Researcher: The site here features a methionine on a helix, its long, greasy side chain not far from an acidic glutamate. It belongs to a PTS EIIA type-4 domain-containing protein from Lactobacillales, and the sequence may cover just one domain.

The target is: MIGFIITGHGTYAPGMHGAMEMIAGTQEKVRVIPFLQGMTLEEFQDEMVSSINFLKQEVEEIVIFTDLLGGTPFKTAAEQALFQQNIEVVSGTNLSMLIEGTMLRLGVTSASAFVDQLLQTGKEGINKLEIINAADESLIDDFSEGI

The starting 72-residue minibinder is: QVDFEEAFKEFEKFKKNFKKLYKNSGGGQKKYQKILFKRIFKRALKVFFKEMEKEKSKKKNKKKKKKKKKKK

The two are predicted to dock like this:
């Protein structure tokens, strides 16, 4: 199974983690690292290394989910991915990626192809409001128990 | 290696939790939530069955190699 690290500015990571668990249920092999105001880069880096080492006791591969491309959480995670094997880093993480990721990671042991699917999932989760007409009834499939 | 028993338990947990949220949601949101869950579940099952097929293939190839060594 792939381990998750969720990190980002301020309360981003705790908030995303809470929302993910509200929908997908309690998740194991997930670490949350907030980059808080007043935190030094050294303190944040130490939290990242500690979380990676903790997860590596249970999993062989880790995906680090970050908020802003090129921000401190992303750069710190990218540095770890250069020095350690089996770490994938993504940016621009949205809730759709985390939710679908909790299910997809159950059937895979390699992070590289998994991340490619998650990037596509994230893009699919970004939409604007569109007016839905009654003719679009193909979206009204009944969800049955026991599939 | 994929733990198929643990994966099945997690699928059932996700299904139960999603039904709970869906039961509490208002009209049109229930429809959209069903479509989202169906997509997630189908994709996860596709990956899961692909991994099961890979493991079956690996076991088959190991048996063939053992047979060749024994006949010499």
């Amino acid at each position: 199974m792939i381990g998750f690290i969720i990190t980002g500015h301020g309360t981003y990571a705790p908030g995303m983690h809470g929302a993910m668990e509200m929908i997908a249920g309690t998740q194991e092999k997930v670490r949350v690292i907030p980059f808080l105001q007043g935190m030094t880069l050294e303190e944040f880096q130490d939290e990242m290394v500690s979380s990676i080492n903790f997860l590596k006791q249970e999993v062989e591969e880790i995906v680090i989910f970050t908020d802003l491309l090129g921000g401190t959480p992303f750069k710190t995670a990218a540095e770890q991915a250069l020095f350690q094997q089996n770490i994938e880093v993504v940016s621009g993480t949205n809730l759709s990626m985390l939710i679908e990721g909790t299910m997809l990671r159950l059937g895979v042991t390699s992070a590289s192809a998994f991340v490619d699917q998650l990037l596509q999932t994230g893009k699919e989760g970004i939409n604007k409001l569109e007016i839905i007409n009654a003719a679009d009834e193909s979206l009204i499939d009944d969800f049955s128990e026991g599939i | 290696q994929v733990d198929f028993e643990e994966a099945f338990k997690e699928f059932e947990k996700f299904k139960k939790n999603f039904k709970k949220l869906y039961k509490n949601s208002g009209g049109g949101q229930k429809k959209y939530q069903k479509i989202l869950f169906k997509r997630i579940f189908k994709r996860a099952l596709k990956v899961f069955f692909k991994e099961m097929e890979k493991e079956k293939s690996k076991k088959k190839n190991k048996k063939k190699k053992k047979k060749k060594k024994k006949k010499k």

Modeller: All the structures and binding outcomes we discuss are computed, not measured. Each round changes the best binder so far, which we call the template.

Researcher: What does E6Y do in the binder's first helix?

Modeller: Predicted affinity increases, and this becomes the template. The starting design has no reliable placement, whereas now Y6 rests against the target's M1 and L106 and hydrogen-bonds to its E28. Tyrosine probably suits this mixed surface because it offers both a nonpolar ring and a hydroxyl, without glutamate's negative charge.

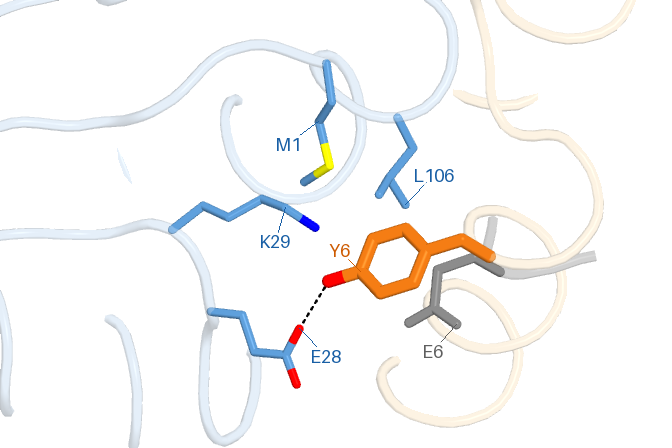
E6Y near the target's M1, E28, K29 and L106, with the old side chain gray, the new one orange and target residues blue. Dashes in these pictures mark polar contacts in a single prediction; only those that persist from model to model count as bonds in the text.

Researcher: And V2F, in the loop at the start of the binder?

Modeller: It is expected to hurt, so valine stays. V2 lies against the target's G107, and with phenylalanine the placement becomes uncertain. The ring may be too bulky for such a close approach to the backbone.

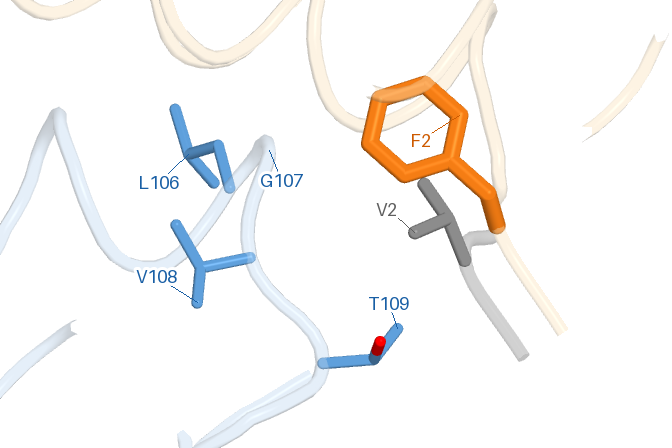
V2F beside the target's L106, G107, V108 and T109.

Researcher: What about L36F in the second helix?

Modeller: Predicted affinity is about the same, and the template stands. L36 has no consistent contact, while F36 reaches the target's I99. The binder's F37 also meets the target's I23, but its N17 leaves the target's G25. These gains and losses may cancel.

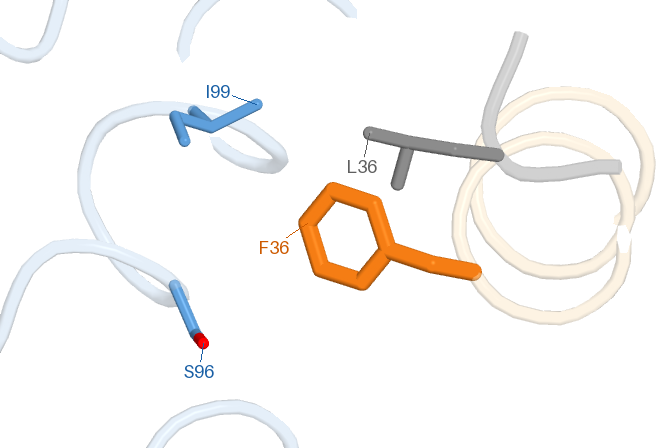
L36F with the target's S96 and I99.

Researcher: Suppose we combine F11L, I40R and R43Y.

Modeller: Predicted affinity falls sharply, and we keep none of them. In the template, F11 covers the target's M103 and L106, I40 sits against its E100 and M103, and R43 forms salt bridges with its E100 and E124. The variant cannot be placed reliably. Putting a charge beside methionine and removing one from the glutamates could both be costly, but the changes are not separated.

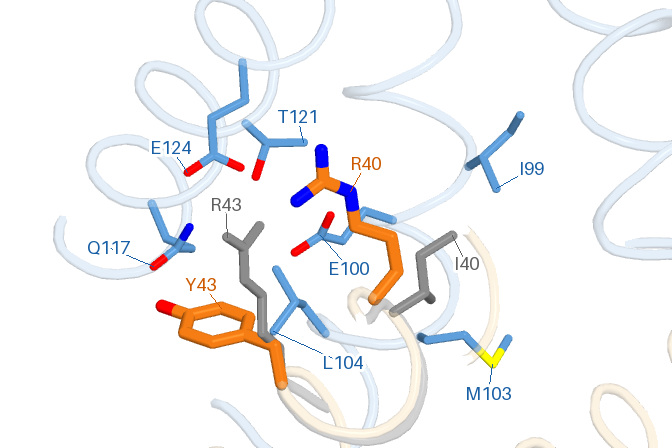
I40R and R43Y laid onto the template's pose, near the target's E100, M103 and E124.

Researcher: How do Y6E and F11M fare together?

Modeller: They are predicted to impair binding and are set aside. The pose becomes uncertain as the binder gives up both rings that meet the target's L106. Y6E undoes the first round's change, which may be explanation enough, so we learn little about methionine at position 11.

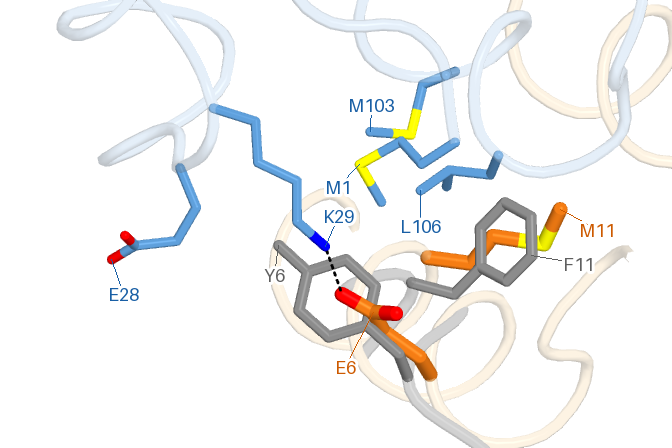
Y6E and F11M by the target's M1, E28, M103 and L106.

Researcher: What happens with F11Y and R43K?

Modeller: Predicted affinity is lower, so the template is unchanged. No dependable pose emerges, although both changes look mild. Tyrosine brings a hydroxyl toward the target's nonpolar M103 and L106. Lysine keeps the charge but lacks arginine's broad, forked tip, which may be needed to span the target's E100 and E124.

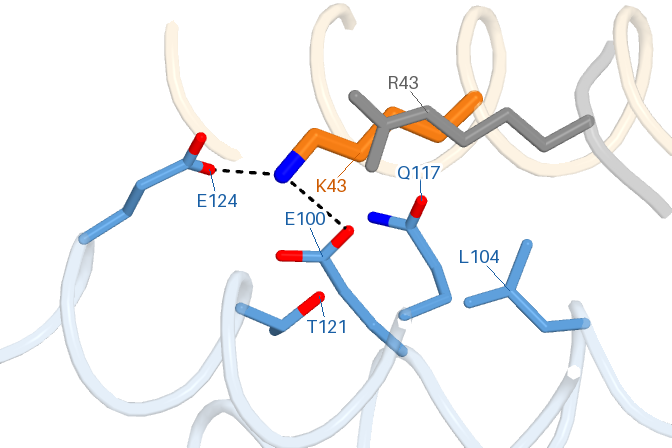
R43K near the target's E100 and E124.

Researcher: What about R43I, A44S and V47T along the second helix?

Modeller: The set is expected to reduce affinity, and we drop it. Isoleucine cannot make R43's salt bridges. Serine and threonine add hydroxyls where A44 meets the target's M103 and V47 meets its G107 and V108. Any of these could account for the binder no longer settling in place.

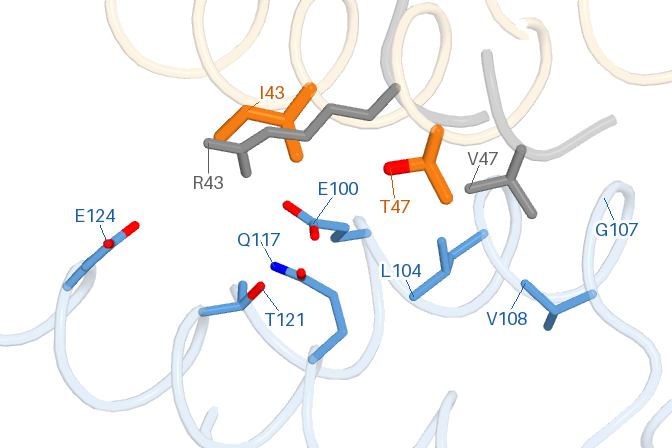
R43I and V47T with the target's E100, G107, V108 and E124.

Researcher: And Y6R with N17H?

Modeller: Predicted affinity decreases, so neither is kept. Besides Y6's contacts, the template has N17 hydrogen-bonding to the backbone of the target's M22 and I23 and touching its G25. Histidine may not reproduce that amide's geometry, and arginine has no aromatic ring, but the variant's pose is too uncertain to say which matters.

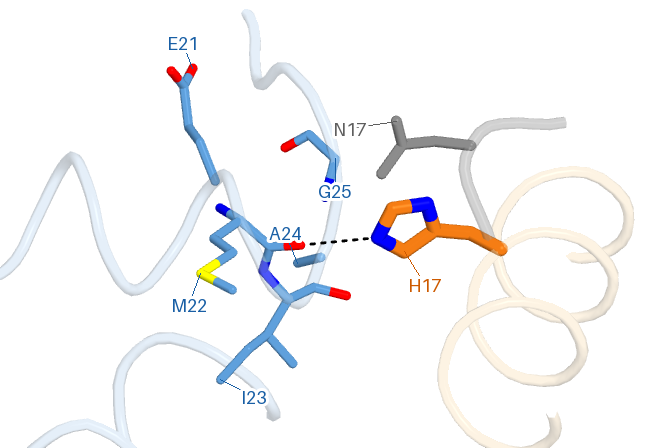
N17H beside the target's M22, I23 and G25.

Researcher: What does F14E do on its own?

Modeller: It is expected to hurt badly, and F14 stays. That ring on the first helix nestles against the target's A24, I99 and M103, and with glutamate there is no convincing pose. The likely cost is losing a large hydrophobic surface while pushing a charge into a greasy patch.

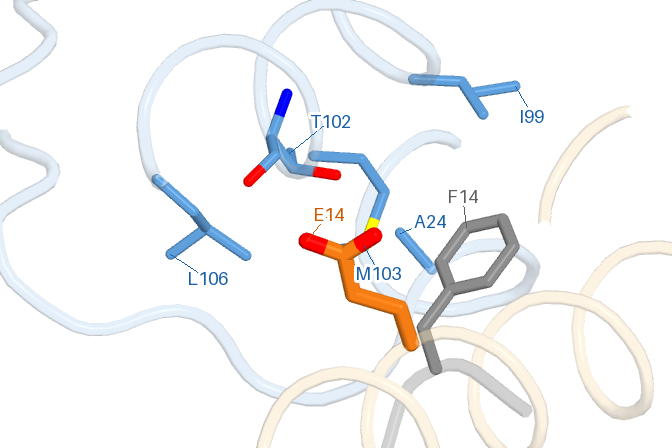
F14E laid onto the template's pose, facing the target's A24, I99 and M103.

Researcher: Does F37Y in the second helix make a difference?

Modeller: Predicted affinity hardly moves, and we keep phenylalanine. Neither ring touches the target consistently, so the hydroxyl has no obvious partner there. The binder's F11 loses contact with the target's M103, at no apparent cost.

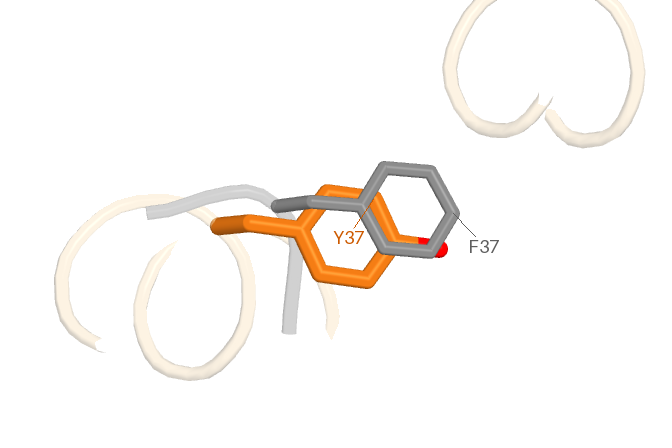
F37Y, with no target residue close enough to draw.

Researcher: How about F11L with R43F?

Modeller: Predicted affinity is much lower, and the template stands. The variant has no trustworthy placement. Phenylalanine offers the target's E100 and E124 no positive charge, and leucine offers its M103 and L106 a smaller surface. The earlier large drop involving F11L also replaces R43, so the two remain entangled.

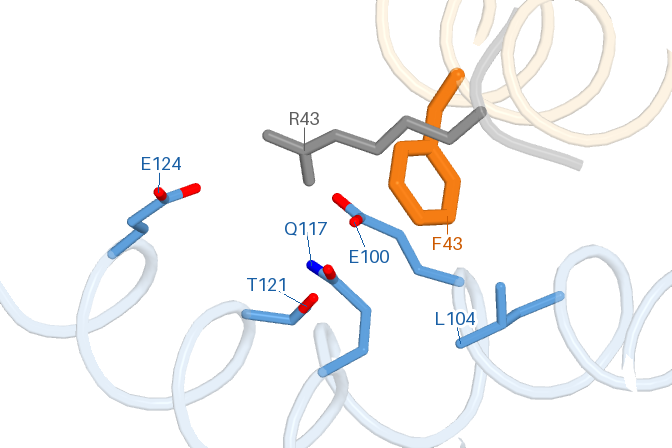
R43F near the target's E100 and E124.

Researcher: What comes of Q1Y, A7F and R43K?

Modeller: Together they are predicted to impair binding and are not adopted. The binder's Q1 only grazes the target's M1 and T109, and A7 grazes its L106. Large rings might crowd those spots, or lysine might again be a poor substitute for arginine. With the pose uncertain, the cause stays open.

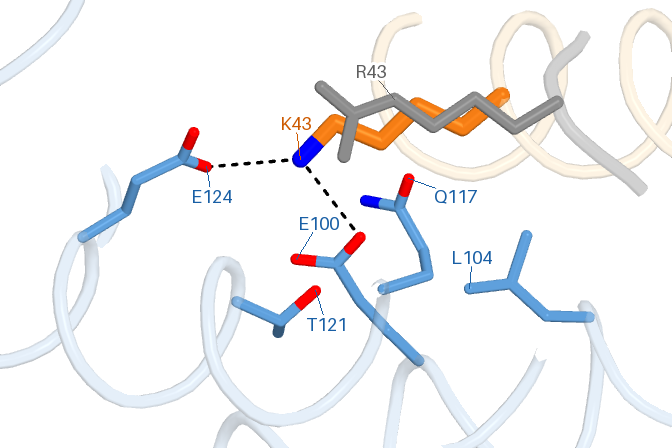
R43K with the target's E100, L104 and E124.

Researcher: And K62G, far along the second helix?

Modeller: It is expected to have little effect, so we leave the lysine. Neither residue engages the target consistently. Glycine tends to loosen helices, but any loosening here seems not to matter to the interface.

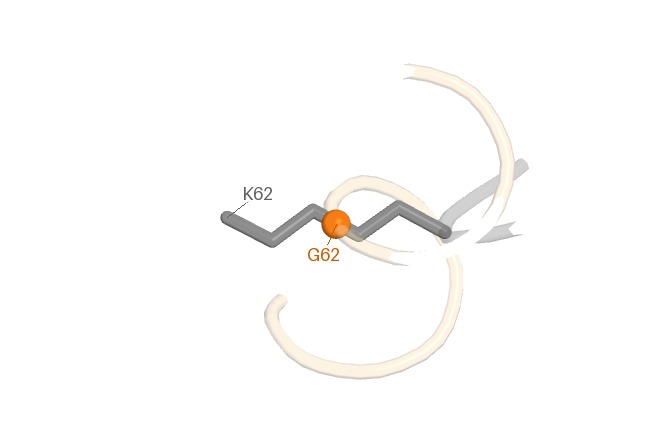
K62G, with the old binder laid onto the new pose and no target residue close enough to draw.

Researcher: What about A7K, L21I and A44V?

Modeller: They are expected to reduce affinity greatly, and all are discarded. In the template, L21 leans on the target's M22 and I23, A44 on its M103, and A7 brushes its L106. The variant finds no reliable pose. Isoleucine and valine branch close to the backbone and may disturb snug helical packing, while lysine brings charge near a leucine.

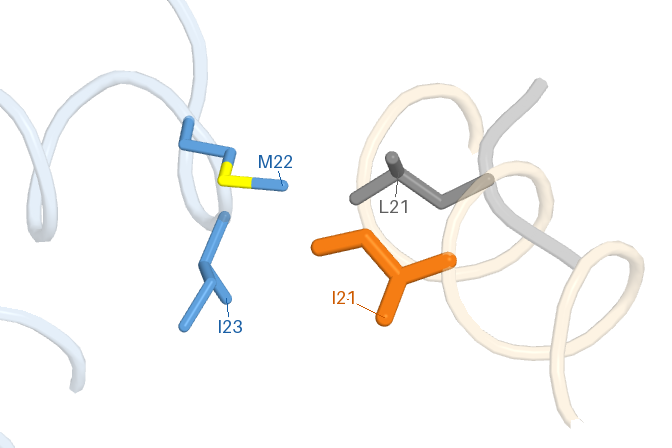
L21I against the target's M22 and I23.

Researcher: What happens when F11L is paired with K59A?

Modeller: Predicted affinity is higher, and this is the new template. L11 keeps the target's M103 but lets go of its L106, which the binder's F48 now reaches. Y6 loses the target's M1 and E28, and the binder's K13 loses a hydrogen bond to the backbone of the target's T26. Position 59, in the second helix, makes no regular contact either way.

The contacts do not readily explain the gain, and neither change is isolated. Leucine can evidently work at position 11, however, which points toward its companion changes, including the loss of R43, as the trouble in earlier rounds.

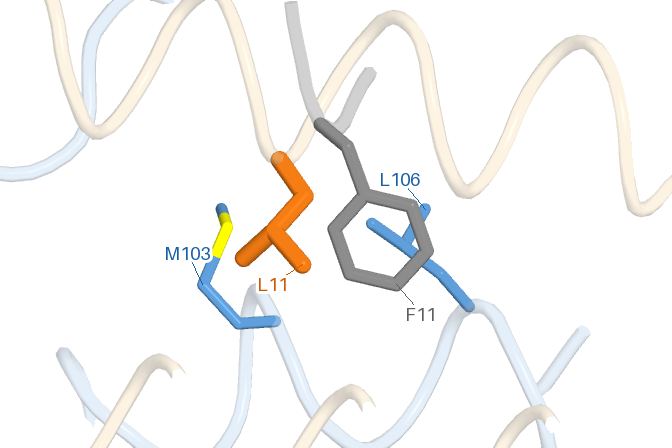
F11L with the target's M103 and L106.

Researcher: How do Y22V, R39K and V47Y fare on that template?

Modeller: Predicted affinity drops steeply, so we do not take them forward. The binder's Y22 skims the target's I23, R39 pairs with its E100 and E124, and V47 lies against its G107. The variant's placement is unreliable. Lysine may bridge the acids less well, or tyrosine may be too large at position 47.

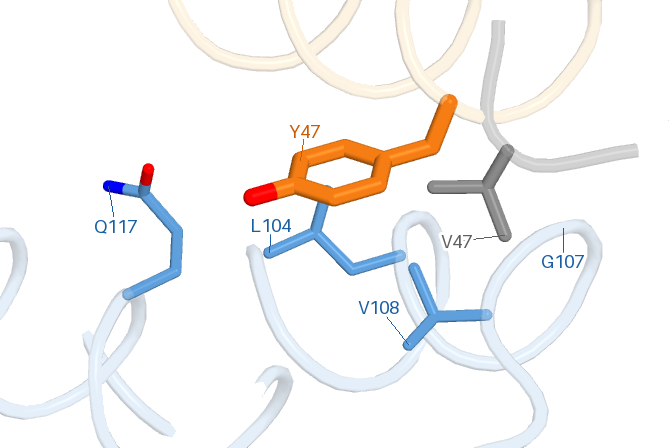
V47Y near the target's L104, G107 and V108.

Researcher: And G28Y with F48L, both in the second helix?

Modeller: The pair is expected to enhance affinity and joins the template. F48 touches the target's L106 and G107, while L48 keeps only G107. Meanwhile the binder's L11 gains the target's L106, F18 gains its I23, and A44 gains its M103. A smaller residue at 48 may let the helices seat better. Position 28 has no lasting target contact, but replacing glycine could steady the helix, so the credit is unresolved.

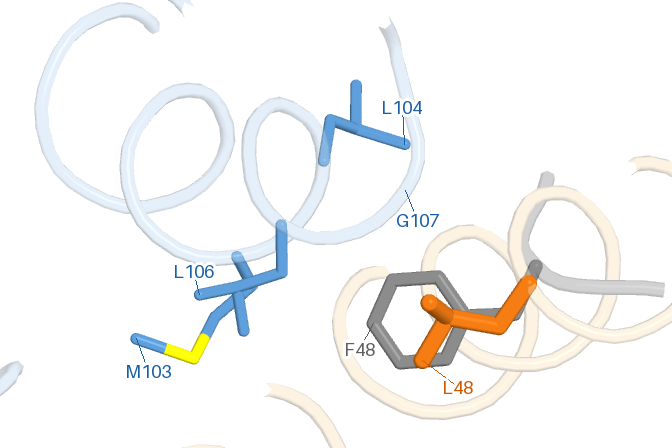
F48L beside the target's M103, L106 and G107.

Researcher: What do Q1N and L48Q do?

Modeller: Predicted affinity decreases, and the template stays as it is. Q48 trades leucine's contact with the target's G107 for a hydrogen bond to the backbone of its L106, and the binder's A7 and L11 both come away from L106. N1 loses a faint contact with the target's T109. The new hydrogen bond probably does not repay the lost nonpolar packing.

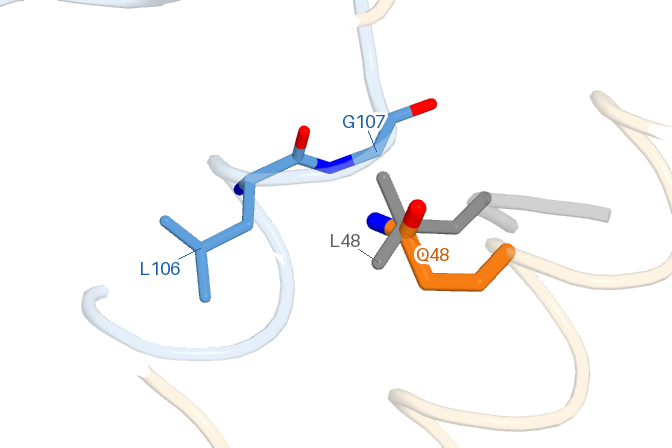
L48Q by the target's L106 and G107.

Researcher: What about S25A, V47A and E51Q?

Modeller: They are predicted to improve binding, and all enter the template. Where V47 presses on the target's G107, A47 lightly touches its L104, G107 and V108. Q51 keeps E51's slight contact with G107 and also brushes the target's T109. Position 25, in the loop between the binder's helices, has no consistent contact before or after. L48 gains the target's L106, while V2 leaves G107 and A7 leaves L106. Alanine may let the second helix settle differently, though no single change can claim the gain.

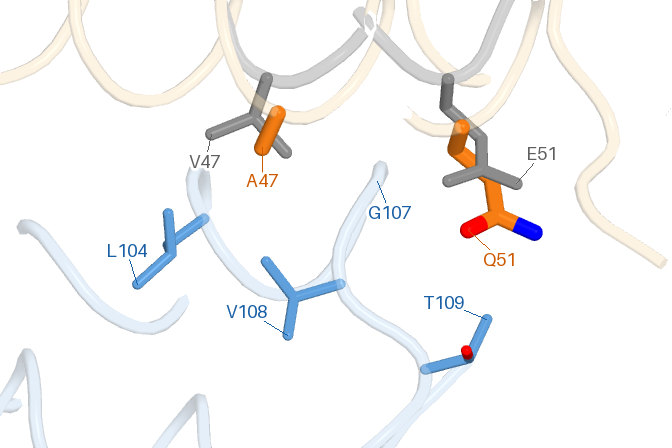
V47A and E51Q with the target's L104, G107, V108 and T109.

Researcher: Which design comes out best overall?

Modeller: That one, carrying E6Y, F11L, S25A, G28Y, V47A, F48L, E51Q and K59A. Its predicted affinity is far higher than the starting design's, and its interface is modelled with confidence.

Its sequence is: QVDFEYAFKELEKFKKNFKKLYKNAGGYQKKYQKILFKRIFKRALKALFKQMEKEKSKAKNKKKKKKKKKKK

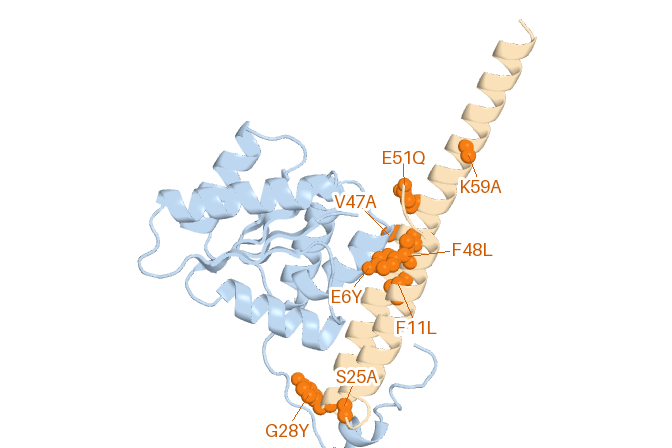
The whole final complex, with the target pale blue, the binder pale orange and side chains that differ from the start as orange spheres.

Researcher: So what does this target want from a binder?

Modeller: The predictions favor nonpolar cover for the target's M103, supplied by the binder's L11, F14, I40 and A44, with F14 also reaching the target's A24. The binder's E10, L11 and L48 meet the target's L106. Around the target's M22 and I23, the favored arrangement combines hydrophobic F18 and L21 with backbone hydrogen bonds from N17's amide.

The acidic edge appears to want arginine: the binder's R43 pairs with the target's E100 and E124, and R39 with E124. Near the target's G107, the favored design has a small residue at 47 and a moderate hydrophobic one at 48. Tyrosine at 6 is expected to help the starting design, though it is not among the final main contacts.

The clearest things to avoid are an acid at binder position 14 and a bulky ring at 2. The predictions also disfavor replacing either arginine, even with lysine, and putting glutamine at 48 or tyrosine at 47, although those lessons come only from combined changes.